# Mutating a minibinder against a bacterial KH domain-containing protein

An asparagine, its amide able both to donate and to accept hydrogen bonds, sits among the hydrophobic side chains of a largely helical site on a bacterial KH domain-containing protein. This protein is the target for a 66-residue minibinder.

Target sequence: MKKRANQTNRSNDQNRVIVLENPNKEEAIDEALRDLKIKRARADIKITEYTTPHLLFFKKKNQRIEISTKGEKEFLLEALNNILDTLSIKCDSVAYSRKRGLIILTVNSPESKNRLIGKQGKTIKAIEYLLNKIALSNNIKVKIVISITP

Starting binder: DELRERVKTIFEIQGDMVREILEEEEEAGEDPELAETIKEIFERFEELIEKLENGQGLEPLLENNQ

The asparagine is target N82, which initially meets F11 and Q14 of binder helix 1 and F45 of helix 2. All structures and outcomes here come from computation, not measurement. Each mutant is made from the working design, the best so far, and its mutations are kept only if it improves on that design.

1. The model suggests that E24->M leaves affinity far lower than before. In helix 1, E24 forms a salt bridge with target K133, whereas the mutant has no reliable bound structure. This position may prefer a charged, water-loving side chain to a greasy one.

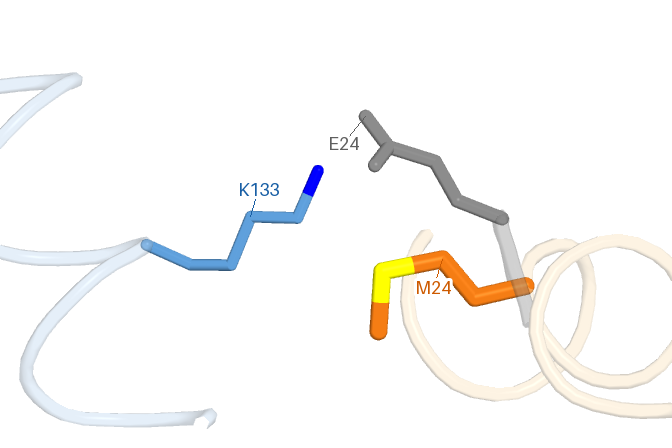
E24->M overlaid on the earlier pose near target K133, with the old side chain gray, the new one orange and target residues blue. Here and below, any dashes link polar atoms that lie close in one sampled model; the text follows the consensus of the predictions, so the two can differ.

2. I10->S is predicted to stabilize the complex. Isoleucine at this helix 1 position only rests against target E78, but serine hydrogen-bonds to both E78 and N82, and binder F11 gains contact with target T86. A small hydroxyl probably suits these polar neighbors better than a hydrocarbon does. S10 enters the working design.

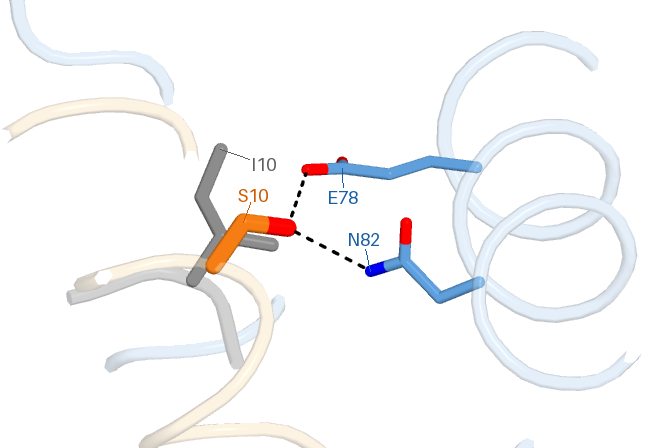
I10->S beside target E78 and N82.

3. With E33->D and N65->R, binding is likely stronger than in the working design. The shorter acid in helix 2 retains the salt bridge to target K122. Loop residue 65, previously without a lasting contact, now hydrogen-bonds to target N82 and pairs with D85. Arginine is the plausible contributor, although it is not tested alone. Both mutations are kept.

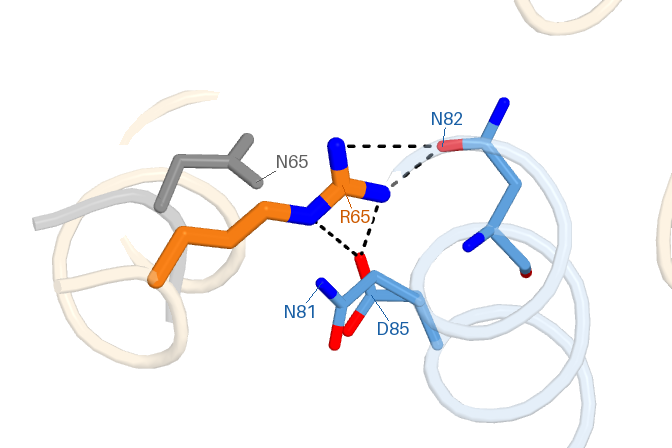
N65->R beside target N81, N82 and D85.

4. For I41->A, the computed consequence is a large loss in complex formation. Binder I41, in helix 2, lies against target L87 and L130, and the mutant cannot be placed with confidence. Alanine presumably leaves a cavity in this hydrophobic patch.

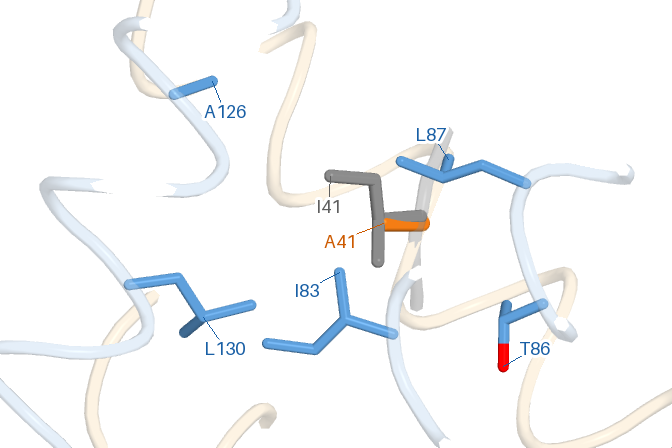
I41->A among target I83, T86, L87, A126 and L130.

5. Relative to the working design, D31->N keeps predicted affinity near baseline. Neither side chain at this loop position holds a steady contact with the target, so the charge appears dispensable here. Binder D33 loses its packing against target K122 at no evident cost.

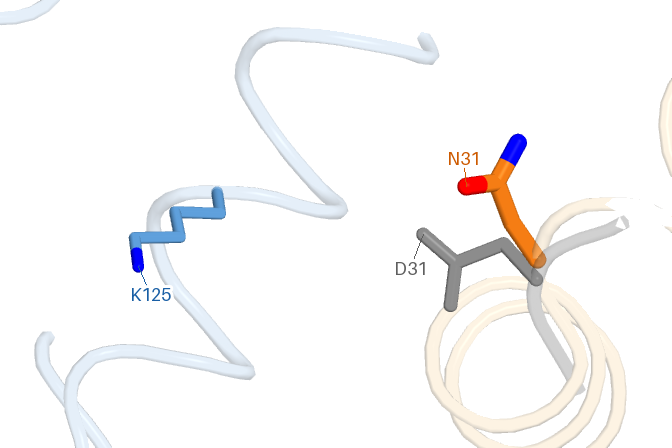
D31->N near target K125.

6. Once M17->F and R65->K are in the sequence, affinity is expected to be essentially unchanged. In helix 1, phenylalanine preserves methionine's contacts with target A41 and I134 and adds S137. Lysine repeats arginine's bonds to target N82 and D85, though binder N64 loses a hydrogen bond to D85. Each replacement seems to conserve the useful chemistry.

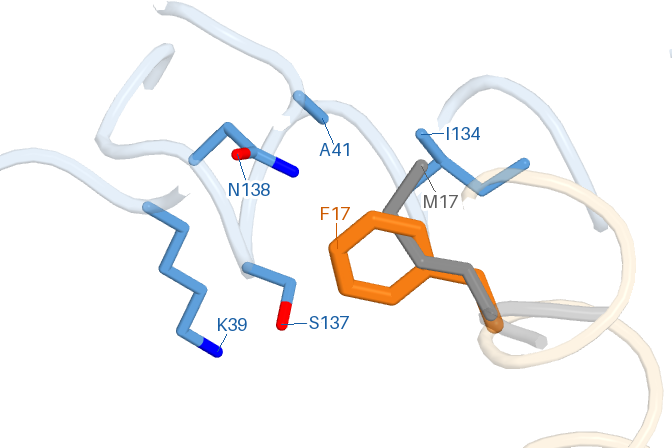
M17->F among target K39, A41, I134, S137 and N138.

7. Modelling suggests that Q14->E with F45->A leaves affinity much lower. Q14 touches target A79 and hydrogen-bonds to N82, while F45 covers target N82, I83 and T86. No dependable pose emerges for the mutant. Burying an acid and removing a large ring could each be costly, and their effects cannot be separated.

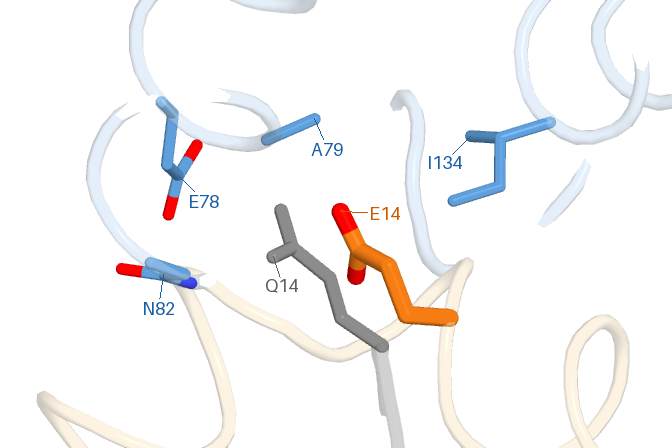
Q14->E overlaid on the earlier pose near target E78, A79, N82 and I134.

8. T9->E leaves the predicted stability of the complex about the same. Threonine in helix 1 only grazes target R40, whereas glutamate forms a salt bridge with it. At the interface rim, such a pair may barely repay the cost of displacing water.

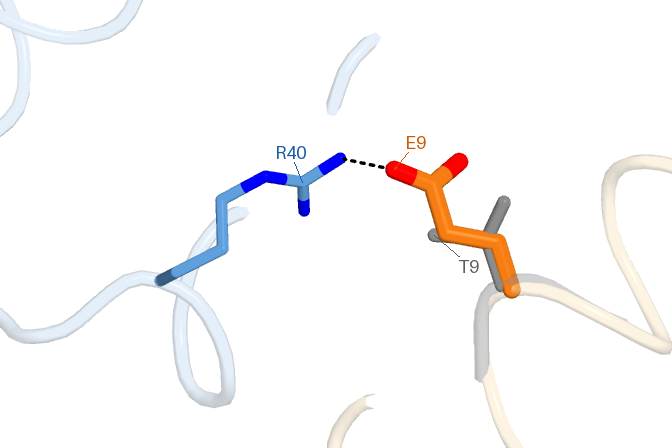
T9->E beside target R40.

9. With F11->Y and F45->I, binding likely matches that of the working design. F11 lies against target N82, D85 and T86; tyrosine keeps N82 and hydrogen-bonds to its backbone. Isoleucine retains only T86 of F45's partners. Binder Q14 trades its hydrogen bond to target N82 for one to the A79 backbone, and binder L48 leaves T86. New polar bonds may offset the reduced packing.

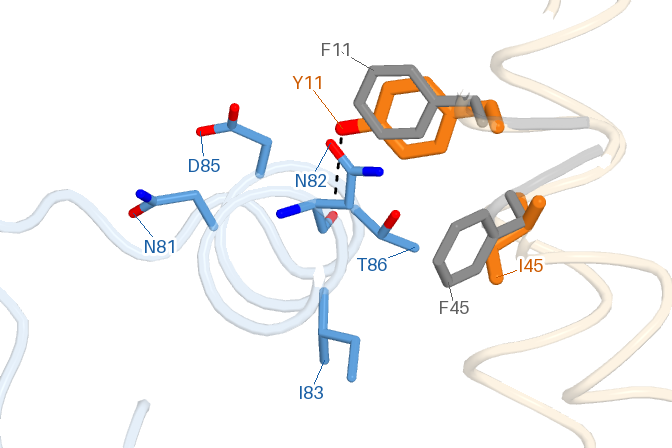
F11->Y and F45->I beside target N81, N82, I83, D85 and T86.

10. For I38->V with R44->Q, the prediction is a large loss of binding. Both shorten side chains in helix 2. Valine touches target A126 instead of Y129 and L130, and glutamine scarcely reaches target T86, against which arginine rests. Target K133 also switches its salt bridge from binder E24 to E25. Looser packing is a reasonable explanation, though either mutation could be responsible.

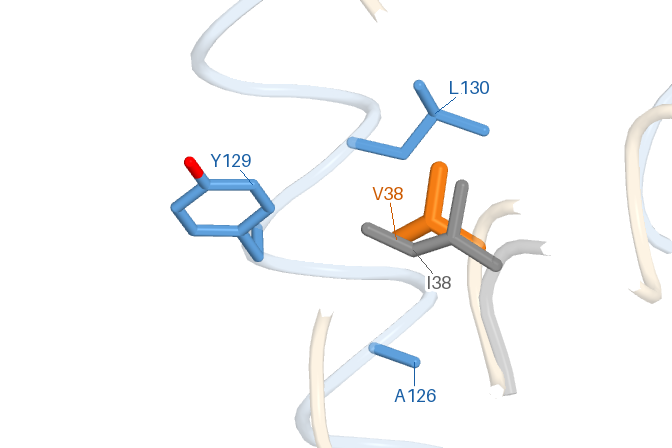
I38->V near target A126, Y129 and L130.

11. Against the working design, E24->G with R44->F sharply lowers predicted affinity. The original residues engage target K133 and T86, respectively, but the mutant yields no trustworthy arrangement. Glycine removes a charge and may weaken helix 1, while a rigid ring may fit poorly where flexible arginine lies. Neither effect is isolated.

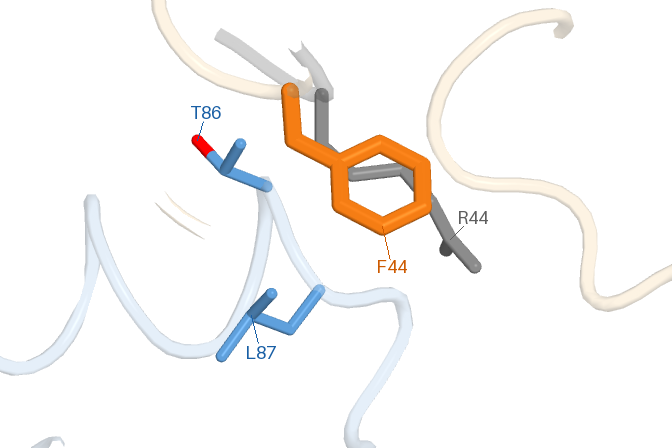
R44->F near target T86 and L87.

12. Once I41->K and F45->M are introduced, expected affinity is far lower. The model no longer settles on a bound structure. Lysine would bring a charge against target L87 and L130, and methionine removes the ring covering target N82, I83 and T86. Together with mutant 4, this suggests that binder position 41 needs hydrophobic bulk, although the second mutation clouds the inference.

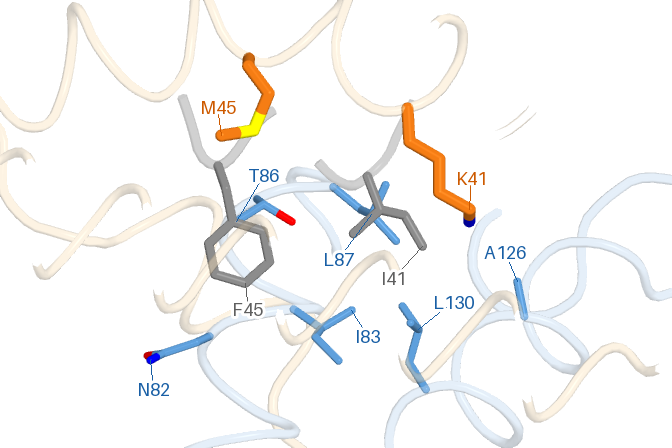
F45->M and I41->K overlaid on the earlier pose near target N82, I83, T86, L87, A126 and L130.

13. The model suggests that F45->M with L48->W leaves affinity lower than before. Both helix 2 residues now touch only target T86: position 45 gives up N82 and I83, and position 48 gives up D85. Binder F11 also loses D85. Since mutant 9 tolerates similar losses at position 45, the bulky tryptophan may contribute to the decline.

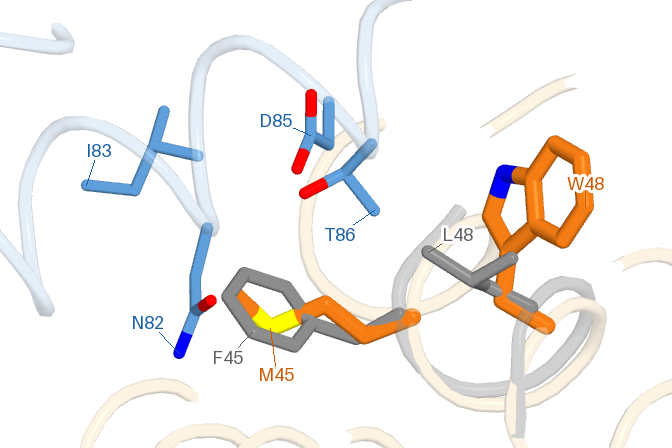
F45->M and L48->W beside target N82, I83, D85 and T86.

14. E24->R is computed to leave the complex about as stable as before. The salt bridge to target K133 disappears, and arginine finds no lasting partner. That bridge therefore seems dispensable, and its loss cannot by itself explain mutant 1. A charged, helix-friendly side chain may be enough here.

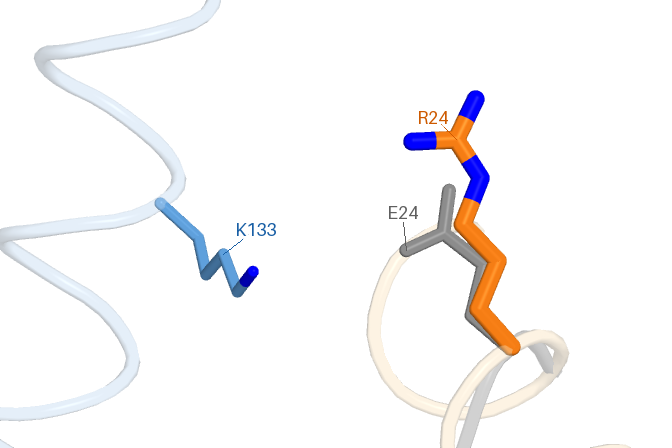
E24->R near target K133.

15. With S10->Y and F11->H, binding is likely far weaker. Tyrosine leans on target E78 without serine's hydrogen bonds to E78 and N82. Histidine only brushes target N82 and T86, where phenylalanine packs closely, and binder L48 and N64 lose contacts too. A large ring at position 10 may disturb this polar cluster, but the pair does not establish which mutation is at fault.

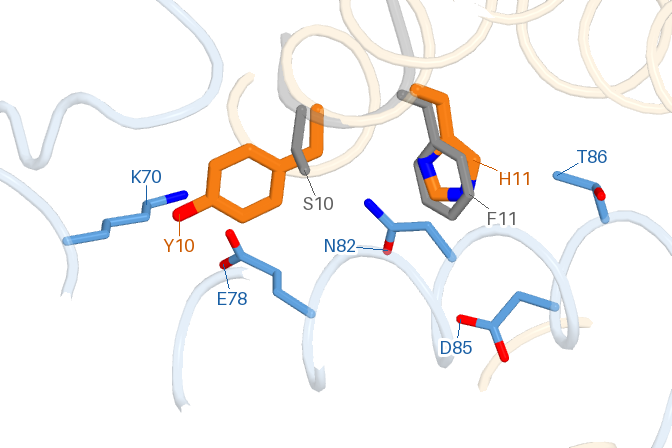
S10->Y and F11->H near target K70, E78, N82, D85 and T86.

16. For E25->R with L34->Y, the modelled result is a loss of binding. In helix 1, arginine still lies against target Y129 but lacks glutamate's hydrogen bond to it. In helix 2, tyrosine adds target K122 and K125 to leucine's partners, A126 and Y129. The wider contact does not compensate, perhaps because a hydrogen bond is lost and a positive charge arrives on a lysine-rich surface.

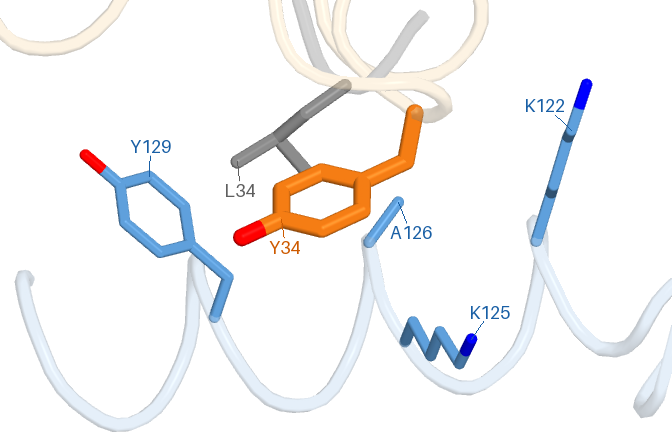
L34->Y beside target K122, K125, A126 and Y129.

17. Compared with the working design, D31->E with R65->Q greatly lowers predicted affinity. Position 31 still has no steady partner. Glutamine loses arginine's bonds to target N82 and D85, barely reaching the latter, and the bridge from binder E24 to target K133 also goes. Given the tolerance of N31 and K65 earlier, the missing positive charge at position 65 is the likelier cause.

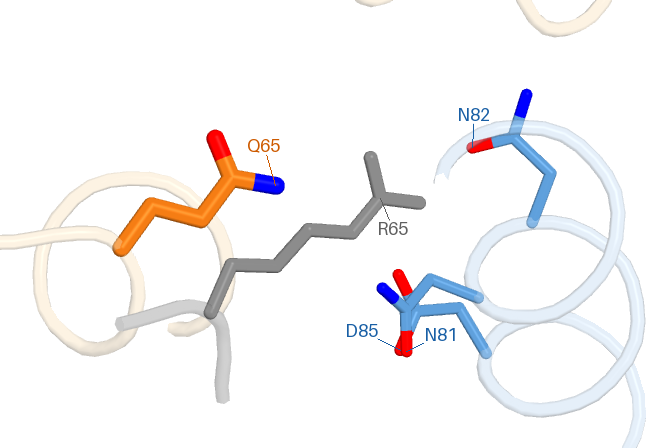
R65->Q near target N81, N82 and D85.

18. Once F11->H and Q14->T are present in helix 1, expected affinity is higher. Histidine gives up phenylalanine's contact with target T86 but hydrogen-bonds to N82 and D85. Threonine loses target A79 while preserving the hydrogen bond to N82. The binder's S10 backbone also bonds to N82, and its M17 reaches target F75, although its I41 loses target L87. The contrast with mutant 15 suggests that histidine's value depends on its neighbors, here small hydroxyl-bearing residues. Both mutations are kept.

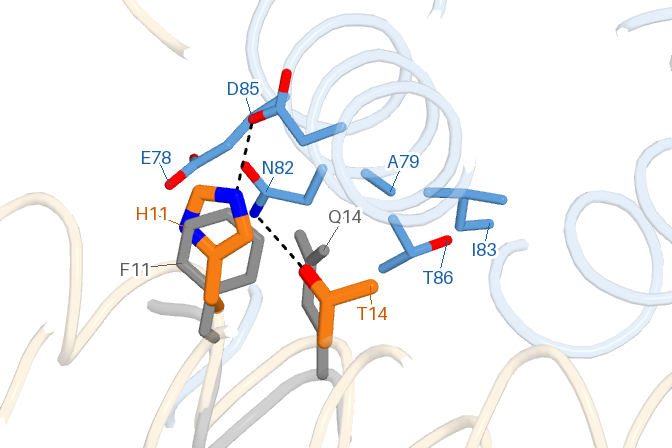
F11->H and Q14->T among target E78, A79, N82, I83, D85 and T86.

19. The model suggests that N64->R leaves affinity roughly where it was. In helix 3, either residue lies against target I89 and K90 and forms a backbone-to-backbone hydrogen bond with C91. Arginine adds contact with target S88 without evident benefit, perhaps because the main chain supplies the important interaction.

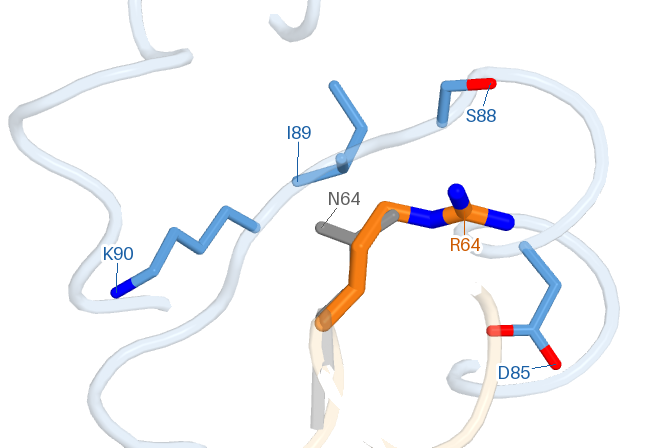
N64->R near target D85, S88, I89 and K90.

The best design overall is mutant 18, which carries I10->S, F11->H, Q14->T, E33->D and N65->R. Its interface is modelled with confidence, and it is predicted to bind far better than the starting binder.

Final binder: DELRERVKTSHEITGDMVREILEEEEEAGEDPDLAETIKEIFERFEELIEKLENGQGLEPLLENRQ

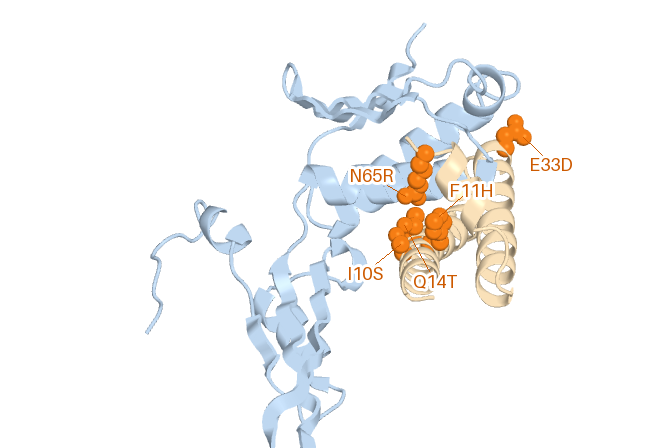
The final complex, with the target pale blue, the binder pale orange and side chains that differ from the start as orange spheres.

For this target, the predictions favor a polar network beside a hydrophobic patch. Around target E78, N82 and D85, they favor compact hydrogen-bonding side chains: serine at binder position 10, histidine at 11 together with threonine at 14, and a positive arginine or lysine at 65. The patch formed by target I83, Y129 and L130 is best served by substantial hydrophobic residues, namely binder I38, I41 and F45, though isoleucine at 45 is tolerated alongside Y11. Binder M17 covers target A41, F75 and I134, while E25 and L34 meet target Y129.

The predictions disfavor alanine at binder position 41 and methionine at 24, where either charge is accepted. On the weaker evidence of paired mutations, they also disfavor a charge at 14 or 41, a large ring at 10 or 48, a neutral residue at 65 and shorter side chains at 38 and 44. Extra contacts at the rim, as at positions 9 and 64, bring no predicted gain.